# Fitting a minibinder to a Saprospira CBS domain-containing protein

The site on this Saprospira CBS domain-containing protein posed a problem of mixed chemistry. Its helices offered leucine, valine, methionine and tyrosine side chains for burial, but charged and polar groups lay among them and on the neighbouring loops. A binder had to cover the greasy surface without depriving those groups of water or a hydrogen-bonding partner.

All structures and binding outcomes here were computed, and none was measured.

Target sequence: MSNLSDFMNRPVSDIMTTKIKALIPTDSLEKVKELFENSNIHHIPVVRYKELVGIISHSDFEKAIHGARLHGEAQAEADNKALLAKYTVADLMTTKVVHIAPDAKIGVAAELLLINYFHALPIVSEEGDLVGIVSSHDVLKAVYKKAYPSEDI

Starting 63-residue binder: EEEEEEEEEIRRLLKEFREFFKEHGLSPSAPDSAPYFAKNPAIRREYQRLFRRLLAALLRLRR

Here is the predicted structure of the unmutated complex.
Amino acid sequence: MSNLSDFMNRPVSDIMTTKIKALIPTDSLEKVKELFENSNIHHIPVVRYKELVGIISHSDFEKAIHGARLHGEAQAEADNKALLAKYTVADLMTTKVVHIAPDAKIGVAAELLLINYFHALPIVSEEGDLVGIVSSHDVLKAVYKKAYPSEDI
Amino acid sequence: EEEEEEEEEIRRLLKEFREFFKEHGLSPSAPDSAPYFAKNPAIRREYQRLFRRLLAALLRLRR
Repeated sequence: MSNLSDFMNRPVSDIMTTKIKALIPTDSLEKVKELFENSNIHHIPVVRYKELVGIISHSDFEKAIHGARLHGEAQAEADNKALLAKYTVADLMTTKVVHIAPDAKIGVAAELLLINYFHALPIVSEEGDLVGIVSSHDVLKAVYKKAYPSEDI
Repeated sequence: EEEEEEEEEIRRLLKEFREFFKEHGLSPSAPDSAPYFAKNPAIRREYQRLFRRLLAALLRLRR
């Protein structure tokens, strides 16, 4: 456990997720639905080529389709299909995205995650390329492994 | 001494997280259930409270 204080001073690249599912601004909301349904992720980054240009949260997506569930099953299905076909990622994404460098300290990432509750924190290179993502669960998992190295998490 | 006290607090918080995930059928190693928290705001607030306490302890230990 003595290494736990040093942990917060390590680069965020030590704990970040590098196999990133990302969207492009012209993707349909049908693709957004598929990604959220097929994975346990809170946020999906939006890229143009490699450059980070936005992010979509699961909560924002759910809010966008919320009205469909209030209209009954048949009407709700039609409303969802029309919504998913009509709008793109660019229409829903947040474009002012807080991000940090891969050599930033884990402690800095942790403070930012605390402020932004359940936000995914994109990790962006000096060139502006998305190279990773870190969530509160990435931090928690890494702390757990440091505290209990022989246990399954 | 303060370092050991903070480490014990962190271990207690990690145990609380384990019990929290067990209570709600969540796994600490498969970090999230974003749909579950979106539909259960009281449970999301409890997770956020535990996470805030954990981060505060970790930041105190860093010094």

Each trial mutated the parent, meaning the best design so far, and was compared with it. Mutations always refer to the binder, and the parent changed only where stated.

## Trial 1: R11V/L58I

Arg11, in helix 1, touched target Met1 and hydrogen-bonded to the backbone of target Ala147. Leu58, in helix 3, lay against target Met8 and Val143. As far as predicted binding went, R11V/L58I was detrimental. No reliable complex emerged, so the cause was uncertain. Valine cannot make arginine's side-chain hydrogen bond, and both replacements branch at the beta carbon, which tends to suit helices less well.

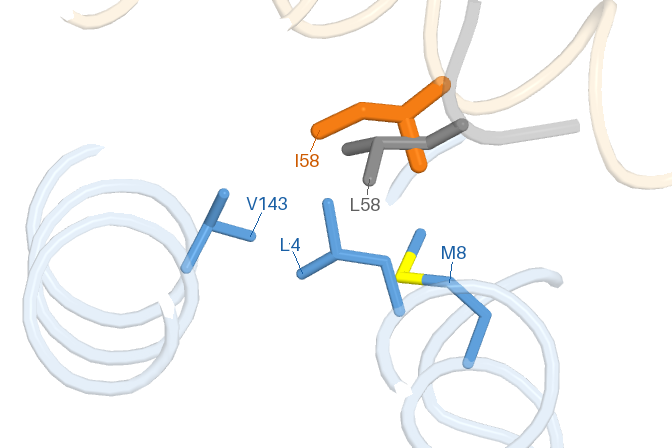
L58I beside target Leu4, Met8 and Val143, with the old side chain gray, the new one orange and target residues blue. In every panel, a dashed line is a polar contact in that particular model; the text counts only contacts that most of the models share.

## Trial 2: S29R/P31D/L61F

In the binder's loop, Ser29 touched target Ile153 and hydrogen-bonded to its backbone, while Pro31 met target His137. Leu61, in helix 3, covered target Leu4 and Ser5. In summary, predicted binding moved in neither direction. Arg29 reached target Tyr144, Lys145 and the Glu151 backbone, Asp31 formed a salt bridge with target Lys141, and Phe61 kept leucine's partners. The new contacts may simply have offset those given up.

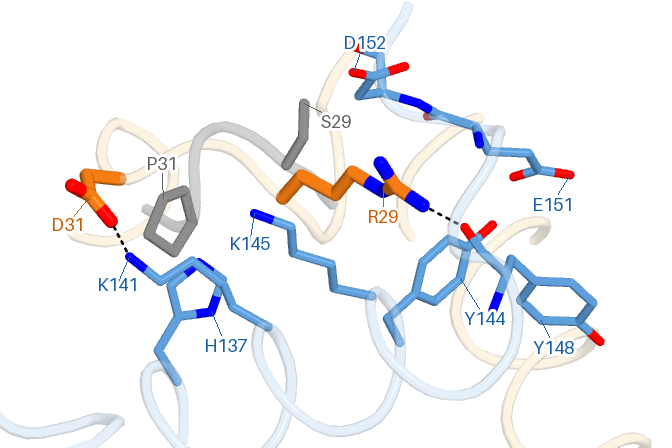
S29R/P31D near target His137, Lys141, Tyr144, Lys145 and Glu151, with the parent laid onto the new pose.

## Trial 3: E7G/L14F

In helix 1, Glu7 touched target Met1, and Leu14 sat among target Val143, Tyr144 and Tyr148. Once E7G/L14F was introduced, the modelled interaction weakened sharply, leaving no dependable pose. Glycine could have loosened the helix, or phenylalanine could have crowded the space that leucine filled.

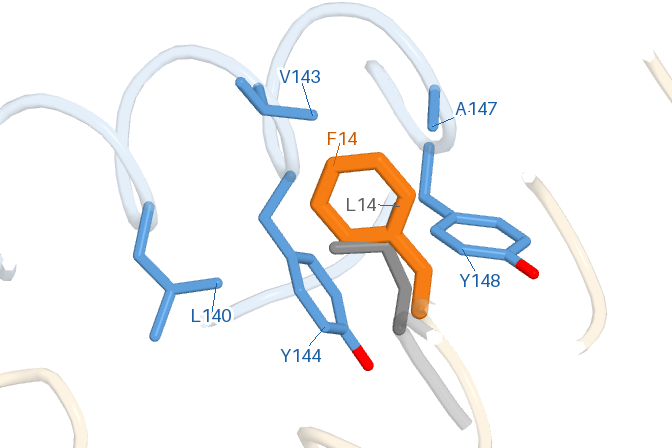
L14F laid onto the parent's pose, near target Leu140, Val143, Tyr144 and Tyr148.

## Trial 4: E7Q/Q48E/R62Y

Glu7 touched target Met1. In helix 3, Gln48 rested on target Phe118, while Arg62 lay against target Met8 and formed a salt bridge with target Glu111. The variant was predicted to be a better binder and became the parent.

Tyr62 spread across target Met8, Asn9, Lys105 and Gly107, and binder Arg63 took over the Glu111 salt bridge. Gln7 and Glu48 only grazed the target. The ring plausibly added buried surface without sacrificing the charge pairing, although its contribution was not isolated.

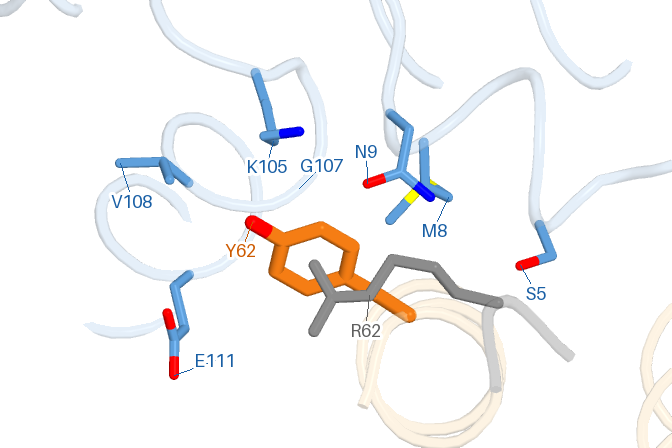
R62Y among target Met8, Asn9, Lys105, Gly107 and Glu111.

## Trial 5: K15A/S29P/L58Y

Lys15, in helix 1, brushed target Tyr148. Ser29 touched target Ile153 and made a backbone hydrogen bond to target His137, while Leu58 met target Met8 and Val143. Applied to this parent, the mutations were predicted to be detrimental.

Yet Ala15 made a backbone hydrogen bond to target Tyr148, Pro29 added target Leu140, Lys141 and Tyr144, and Tyr58 added target Leu4. Binder Pro28 lost target Ile153. The extra contacts did not explain the decline, though a bulky, polar-tipped ring may have fitted poorly at 58.

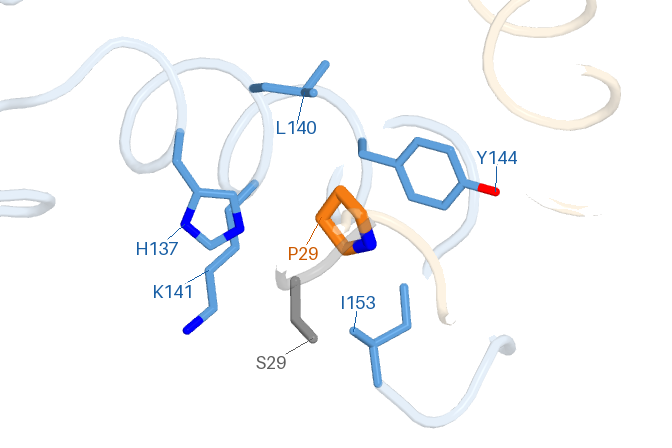
S29P beside target His137, Leu140, Lys141, Tyr144 and Ile153.

## Trial 6: R11H/L58V/Y62F

Arg11 touched target Met1, Leu58 spanned target Met8 and Val143, and Tyr62 covered target Met8, Asn9, Lys105 and Gly107. For predicted binding, this combination was unfavorable. His11 kept its partner, but Val58 and binder Leu14 both lost target Val143, and Phe62 no longer reached target Lys105. Shortening side chains at both 58 and 62 probably left the surface less well covered.

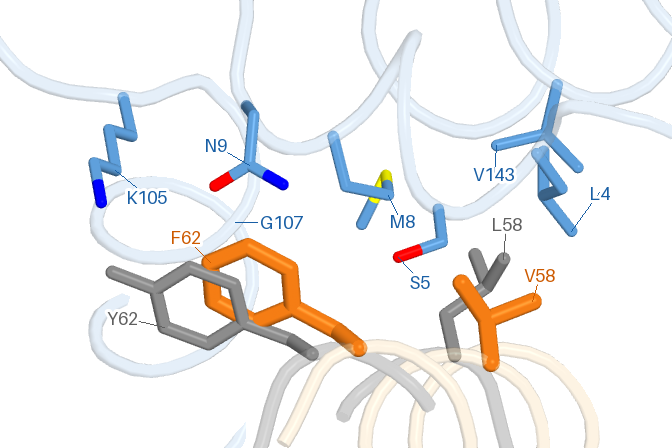
Y62F/L58V near target Met8, Asn9, Lys105, Gly107 and Val143.

## Trial 7: L58S/L59A/L61F

These helix 3 leucines all faced the target: Leu58 at Met8 and Val143, Leu59 at Ala110 and Glu111, and Leu61 at Leu4. The direction of predicted binding was steeply downward, and no trustworthy complex was obtained. Since Phe61 had been tolerated in trial 2, the loss of nonpolar bulk at 58 and 59 was the likelier cause.

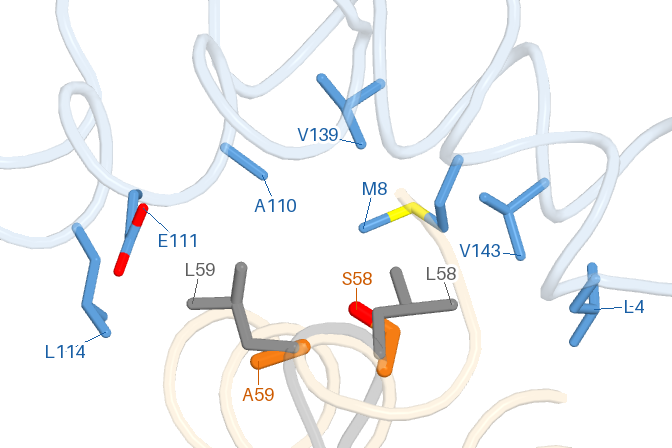
L58S/L59A laid onto the parent's pose, near target Met8, Ala110, Glu111 and Val143.

## Trial 8: S29A/A38Q

Ser29 contacted target His137 and Ile153, whereas Ala38, in helix 2, had no consistent partner. With S29A/A38Q in place, the modelled interaction persisted essentially unaltered. Ala29 skimmed target His137 and Lys141, and Gln38 only brushed target His58. The serine hydroxyl therefore seemed dispensable, and position 38 peripheral.

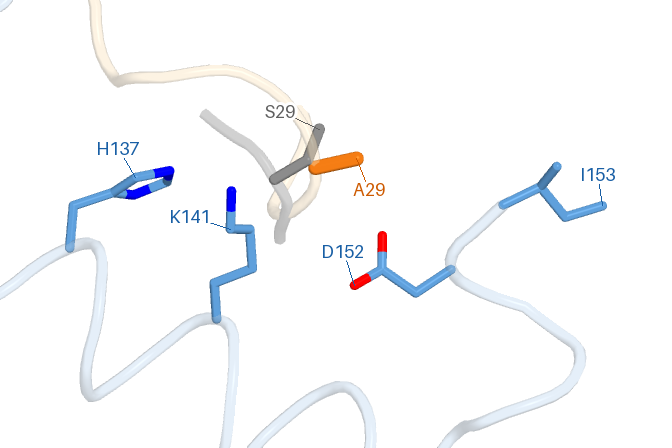
S29A near target His137, Lys141, Asp152 and Ile153.

## Trial 9: S33Q/L55P

Ser33, in helix 2, grazed target Asn40. Leu55, within helix 3, rested against target Ala110 and Leu114. The variant was assessed computationally as a much worse binder and could not be placed with confidence. Proline lacks the amide hydrogen a helix needs, so it probably distorted helix 3 as well as removing a hydrophobic contact.

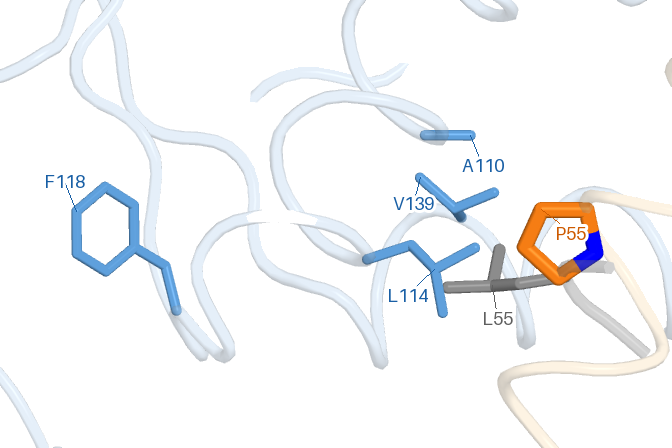
L55P beside target Ala110, Leu114, Phe118 and Val139.

## Trial 10: F17G/P28G/A34G

Phe17 in helix 1 touched target Leu140, Pro28 in the loop touched target Tyr144 and Ile153, and Ala34 in helix 2 touched target Asn40. These glycines were predicted to harm binding. Gly17 only skimmed target Tyr144, Gly34 had no stable partner, and Gly28 traded packing for a backbone hydrogen bond with target Ile153. Lost surface and added flexibility probably outweighed that bond.

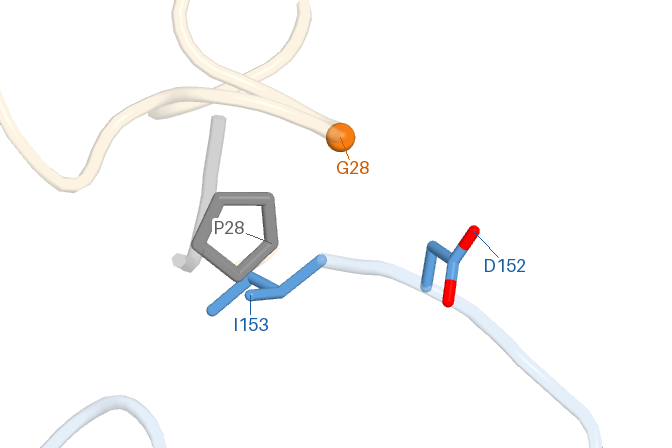
P28G near target Asp152 and Ile153, with the parent laid onto the new pose.

## Trial 11: P28I/D32E/L59V

Pro28 lay against target Tyr144 and Ile153, its loop neighbour Asp32 hydrogen-bonded to target Asn40 and His42, and Leu59 met target Ala110 and Glu111. In terms of predicted binding, the set was beneficial, and it was carried forward as the new parent.

Ile28 kept proline's partners, added target Leu140 and Lys141, and made a backbone hydrogen bond to target His137. Val59 retained its contacts, while Glu32 merely brushed target Asn40. Binder Leu54 also gained target Leu140. Better hydrophobic coverage was a plausible explanation, though the mutations were not tested separately.

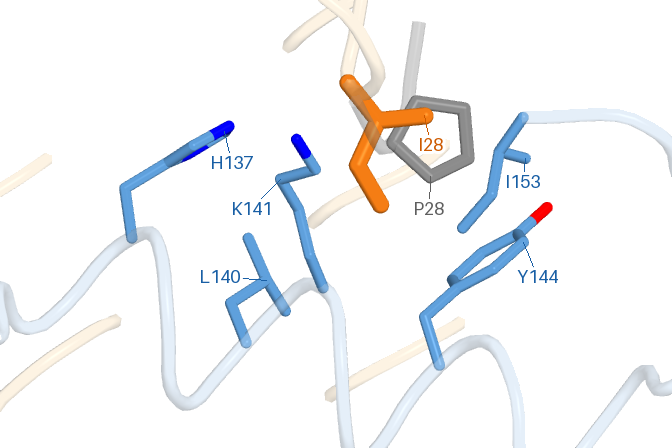
P28I among target His137, Leu140, Lys141, Tyr144 and Ile153.

## Trial 12: S29Y/A56I/Y62K

Ser29 touched target Ile153, and Ala56 in helix 3 touched target Leu114. Tyr62 now covered target Met8, Lys105, Gly107, Val108 and Glu111. Taken together, the mutations sent predicted binding sharply downward. Tyr29 added target Lys141 and Ile56 kept its partner, but Lys62 retained only target Gly107. A flexible, charged chain was probably a poor substitute for the broad ring.

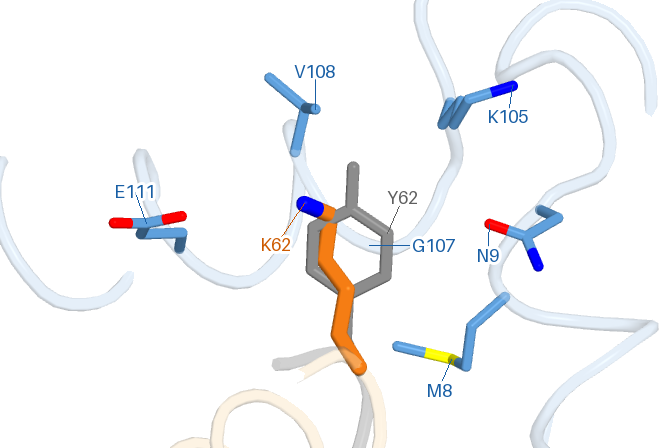
Y62K near target Met8, Lys105, Gly107, Val108 and Glu111.

## Trial 13: A34I/R52I/V59H

Ala34 touched target Asn40, Arg52 in helix 3 lay against target Tyr117, and Val59 met target Ala110 and Glu111. After these mutations, the computed interaction remained about as strong. Ile34 shifted to target His42, Ile52 to target Leu114 and Phe118, and His59 hydrogen-bonded to target Glu111. Binder Phe51 lost target His137 and Leu140, so gains and losses may have cancelled.

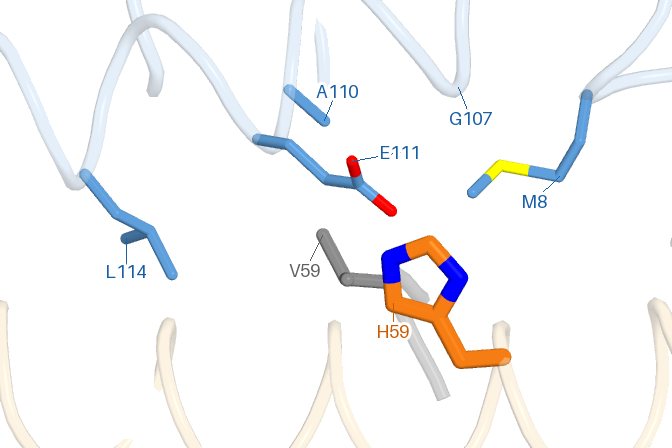
V59H beside target Ala110, Glu111 and Leu114.

## Trial 14: L58F/V59I

Leu58 sat against target Met8 and Val143, with Val59 beside it on target Ala110 and Glu111. The pair gave what was expected to be a far worse binder. Phe58 kept the same partners, and Ile59 exchanged target Ala110 for Leu114. Further along the helix, binder Phe51 lost target His137 and binder Leu54 lost target Leu140, suggesting that the added bulk disturbed how helix 3 was seated.

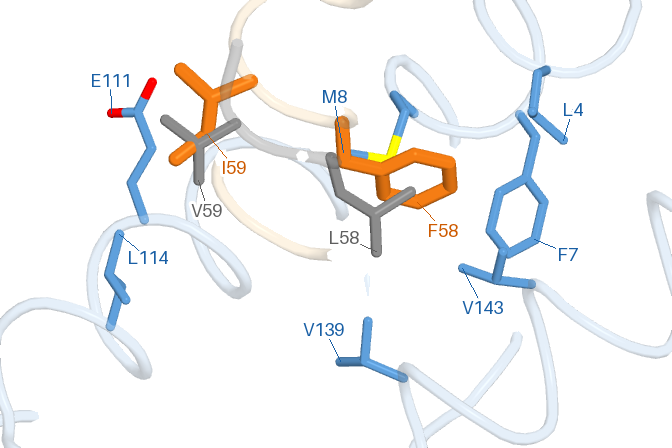
L58F/V59I near target Met8, Glu111, Leu114, Val139 and Val143.

## Trial 15: F37Y/L58F

Phe37, in helix 2, only grazed target His42, while Leu58 met target Met8 and Val143. On this parent, F37Y/L58F was predicted to be strongly detrimental. Tyr37 found no lasting contact. Phe58 added target Val139, but binder Phe51, Ala56 and Val59 lost contacts. Two large declines sharing L58F pointed to a space too tight for the ring, although neither isolated it.

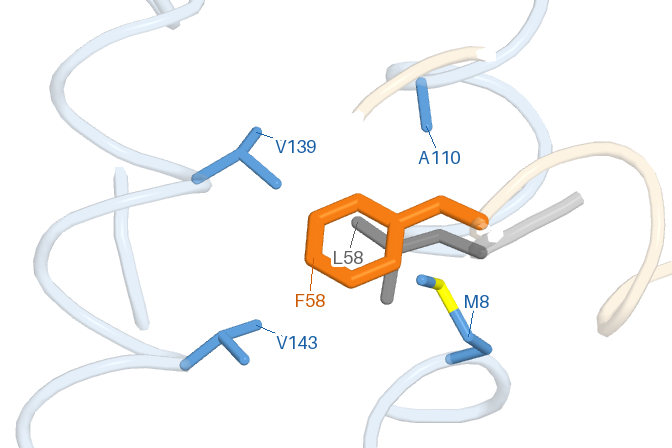
L58F beside target Met8, Ala110, Val139 and Val143.

## Trial 16: I28Q/E48K/L54R

Ile28 contacted target His137, Leu140, Lys141, Tyr144 and Ile153. In helix 3, Glu48 hydrogen-bonded to target His119 and Leu54 touched target Leu140. As far as modelled binding went, the mutations were highly damaging, and no credible pose remained. Placing polar and charged groups around target Leu140 probably carried a desolvation cost, and the charge reversal at 48 may have added to the loss.

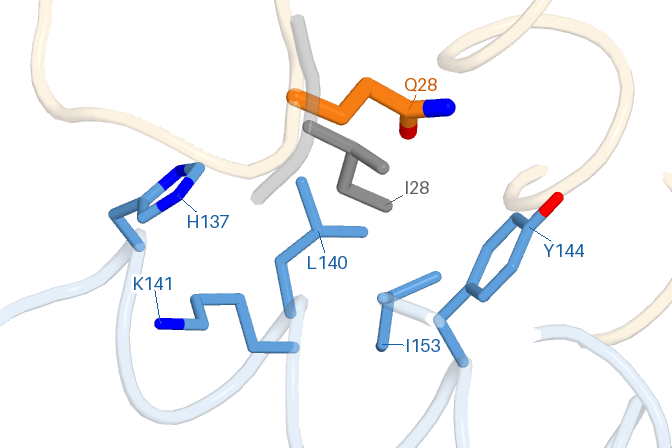
I28Q laid onto the parent's pose, among target His137, Leu140, Lys141, Tyr144 and Ile153.

## Trial 17: L14M/A34Q/L58K

Leu14 touched target Val143 and Tyr144, Ala34 touched target Asn40, and Leu58 touched target Met8 and Val143. Overall, predicted binding fell steeply. The binder adopted a different pose, with Met14 against target Ile115, Asn116 and Tyr117 and Gln34 lacking a regular partner. Lys58 hydrogen-bonded to the target backbone at Leu113, Leu114 and Asn116. Its charge was probably hard to bury in leucine's former site.

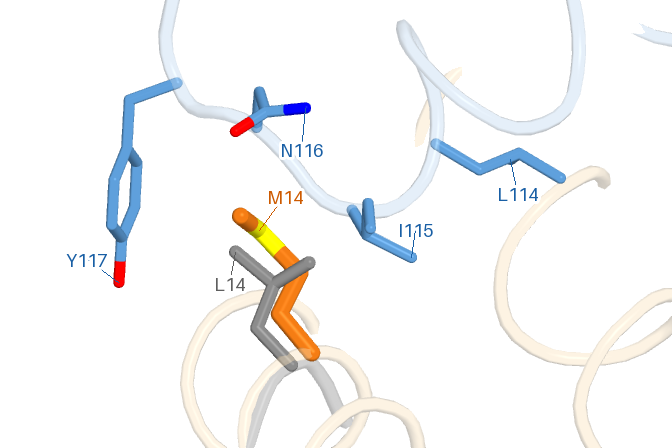
L14M near target Leu114, Ile115, Asn116 and Tyr117, with the parent laid onto the new pose.

## Trial 18: R52M/Y62T

Arg52 rested on target Tyr117, and Tyr62 spanned target Met8, Lys105, Gly107, Val108 and Glu111. Once both were replaced, the predicted interaction weakened. Met52 moved to target Phe118, while Thr62 kept only target Met8 and Gly107. As with phenylalanine and lysine, the substitute at 62 reached less of the target than tyrosine, which probably contributed.

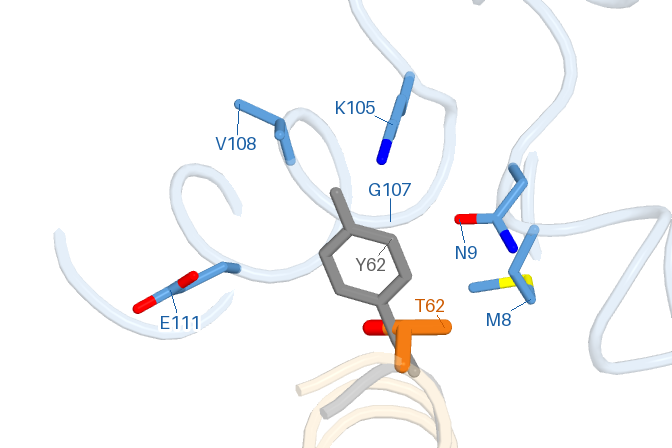
Y62T near target Met8, Lys105, Gly107, Val108 and Glu111.

## Trial 19: F21W/S29R

Phe21, in helix 1, touched target Leu140, and Ser29 touched target Ile153. The variant was predicted to be a much better binder and became the parent.

Trp21 lay against target Tyr144, while Arg29 kept target Ile153 and hydrogen-bonded to the backbone of target Asp152. The larger ring may have covered the tyrosine more effectively, with arginine securing the target's acidic tail. S29R had brought no net gain with different companions in trial 2, so the improvement could reflect tryptophan, the altered loop or their combination.

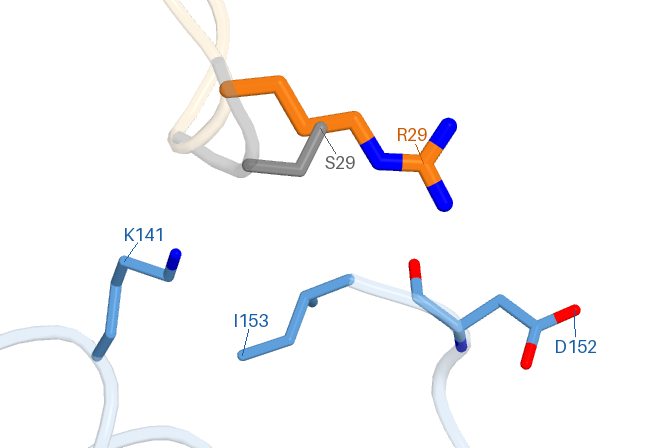
S29R beside target Lys141, Asp152 and Ile153.

## The resulting design

The trial 19 variant was the best overall and carried E7Q/F21W/P28I/S29R/D32E/Q48E/L59V/R62Y. Its interface was modelled with confidence, and its predicted binding far exceeded that of the starting design.

Final sequence: EEEEEEQEEIRRLLKEFREFWKEHGLSIRAPESAPYFAKNPAIRREYERLFRRLLAALVRLYR

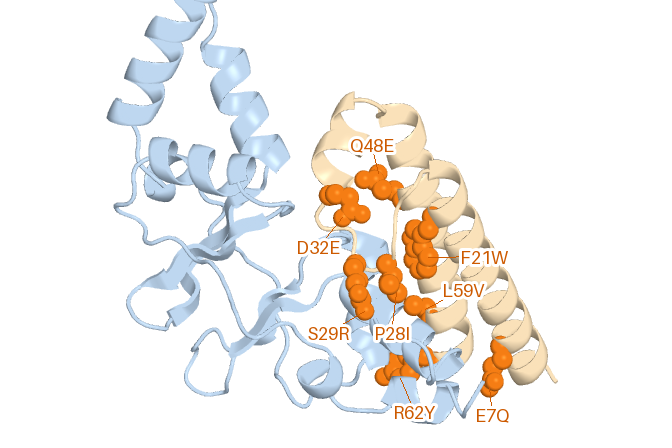
The whole final complex, with the target pale blue, the binder pale orange and side chains that differ from the start shown as orange spheres.

## What this target wants from a binder

The predictions favored a well-fitted hydrophobic face on helix 3. Binder Phe51, Leu54 and Leu55 covered the target surface around Leu114, Phe118, Val139 and Leu140, while Leu58 spanned target Met8 and Val143. Every variant replacing Leu58 fared worse, whether the substitute was smaller, beta-branched, aromatic or charged, though each carried other mutations. Position 62 favored tyrosine, stretching from target Met8 to Lys105 and Glu111.

On helix 1, the favored design placed Leu14, Phe17 and Trp21 along target Leu140, Val143 and Tyr144, with binder Arg18 pairing with target Glu151. In the loop, it used nonpolar Ile28 against target Tyr144 and Ile153, and long, basic Arg29 to reach the target's tail. Binder positions 34, 38, 52 and 59 appeared more permissive.

The predictions argued against proline or glycine in the contacting helices, charge at hydrophobic positions 54 and 58, and extra bulk at 58. Added contacts alone did not ensure better predicted binding, which seemed to depend on side chains fitting without unseating their neighbours.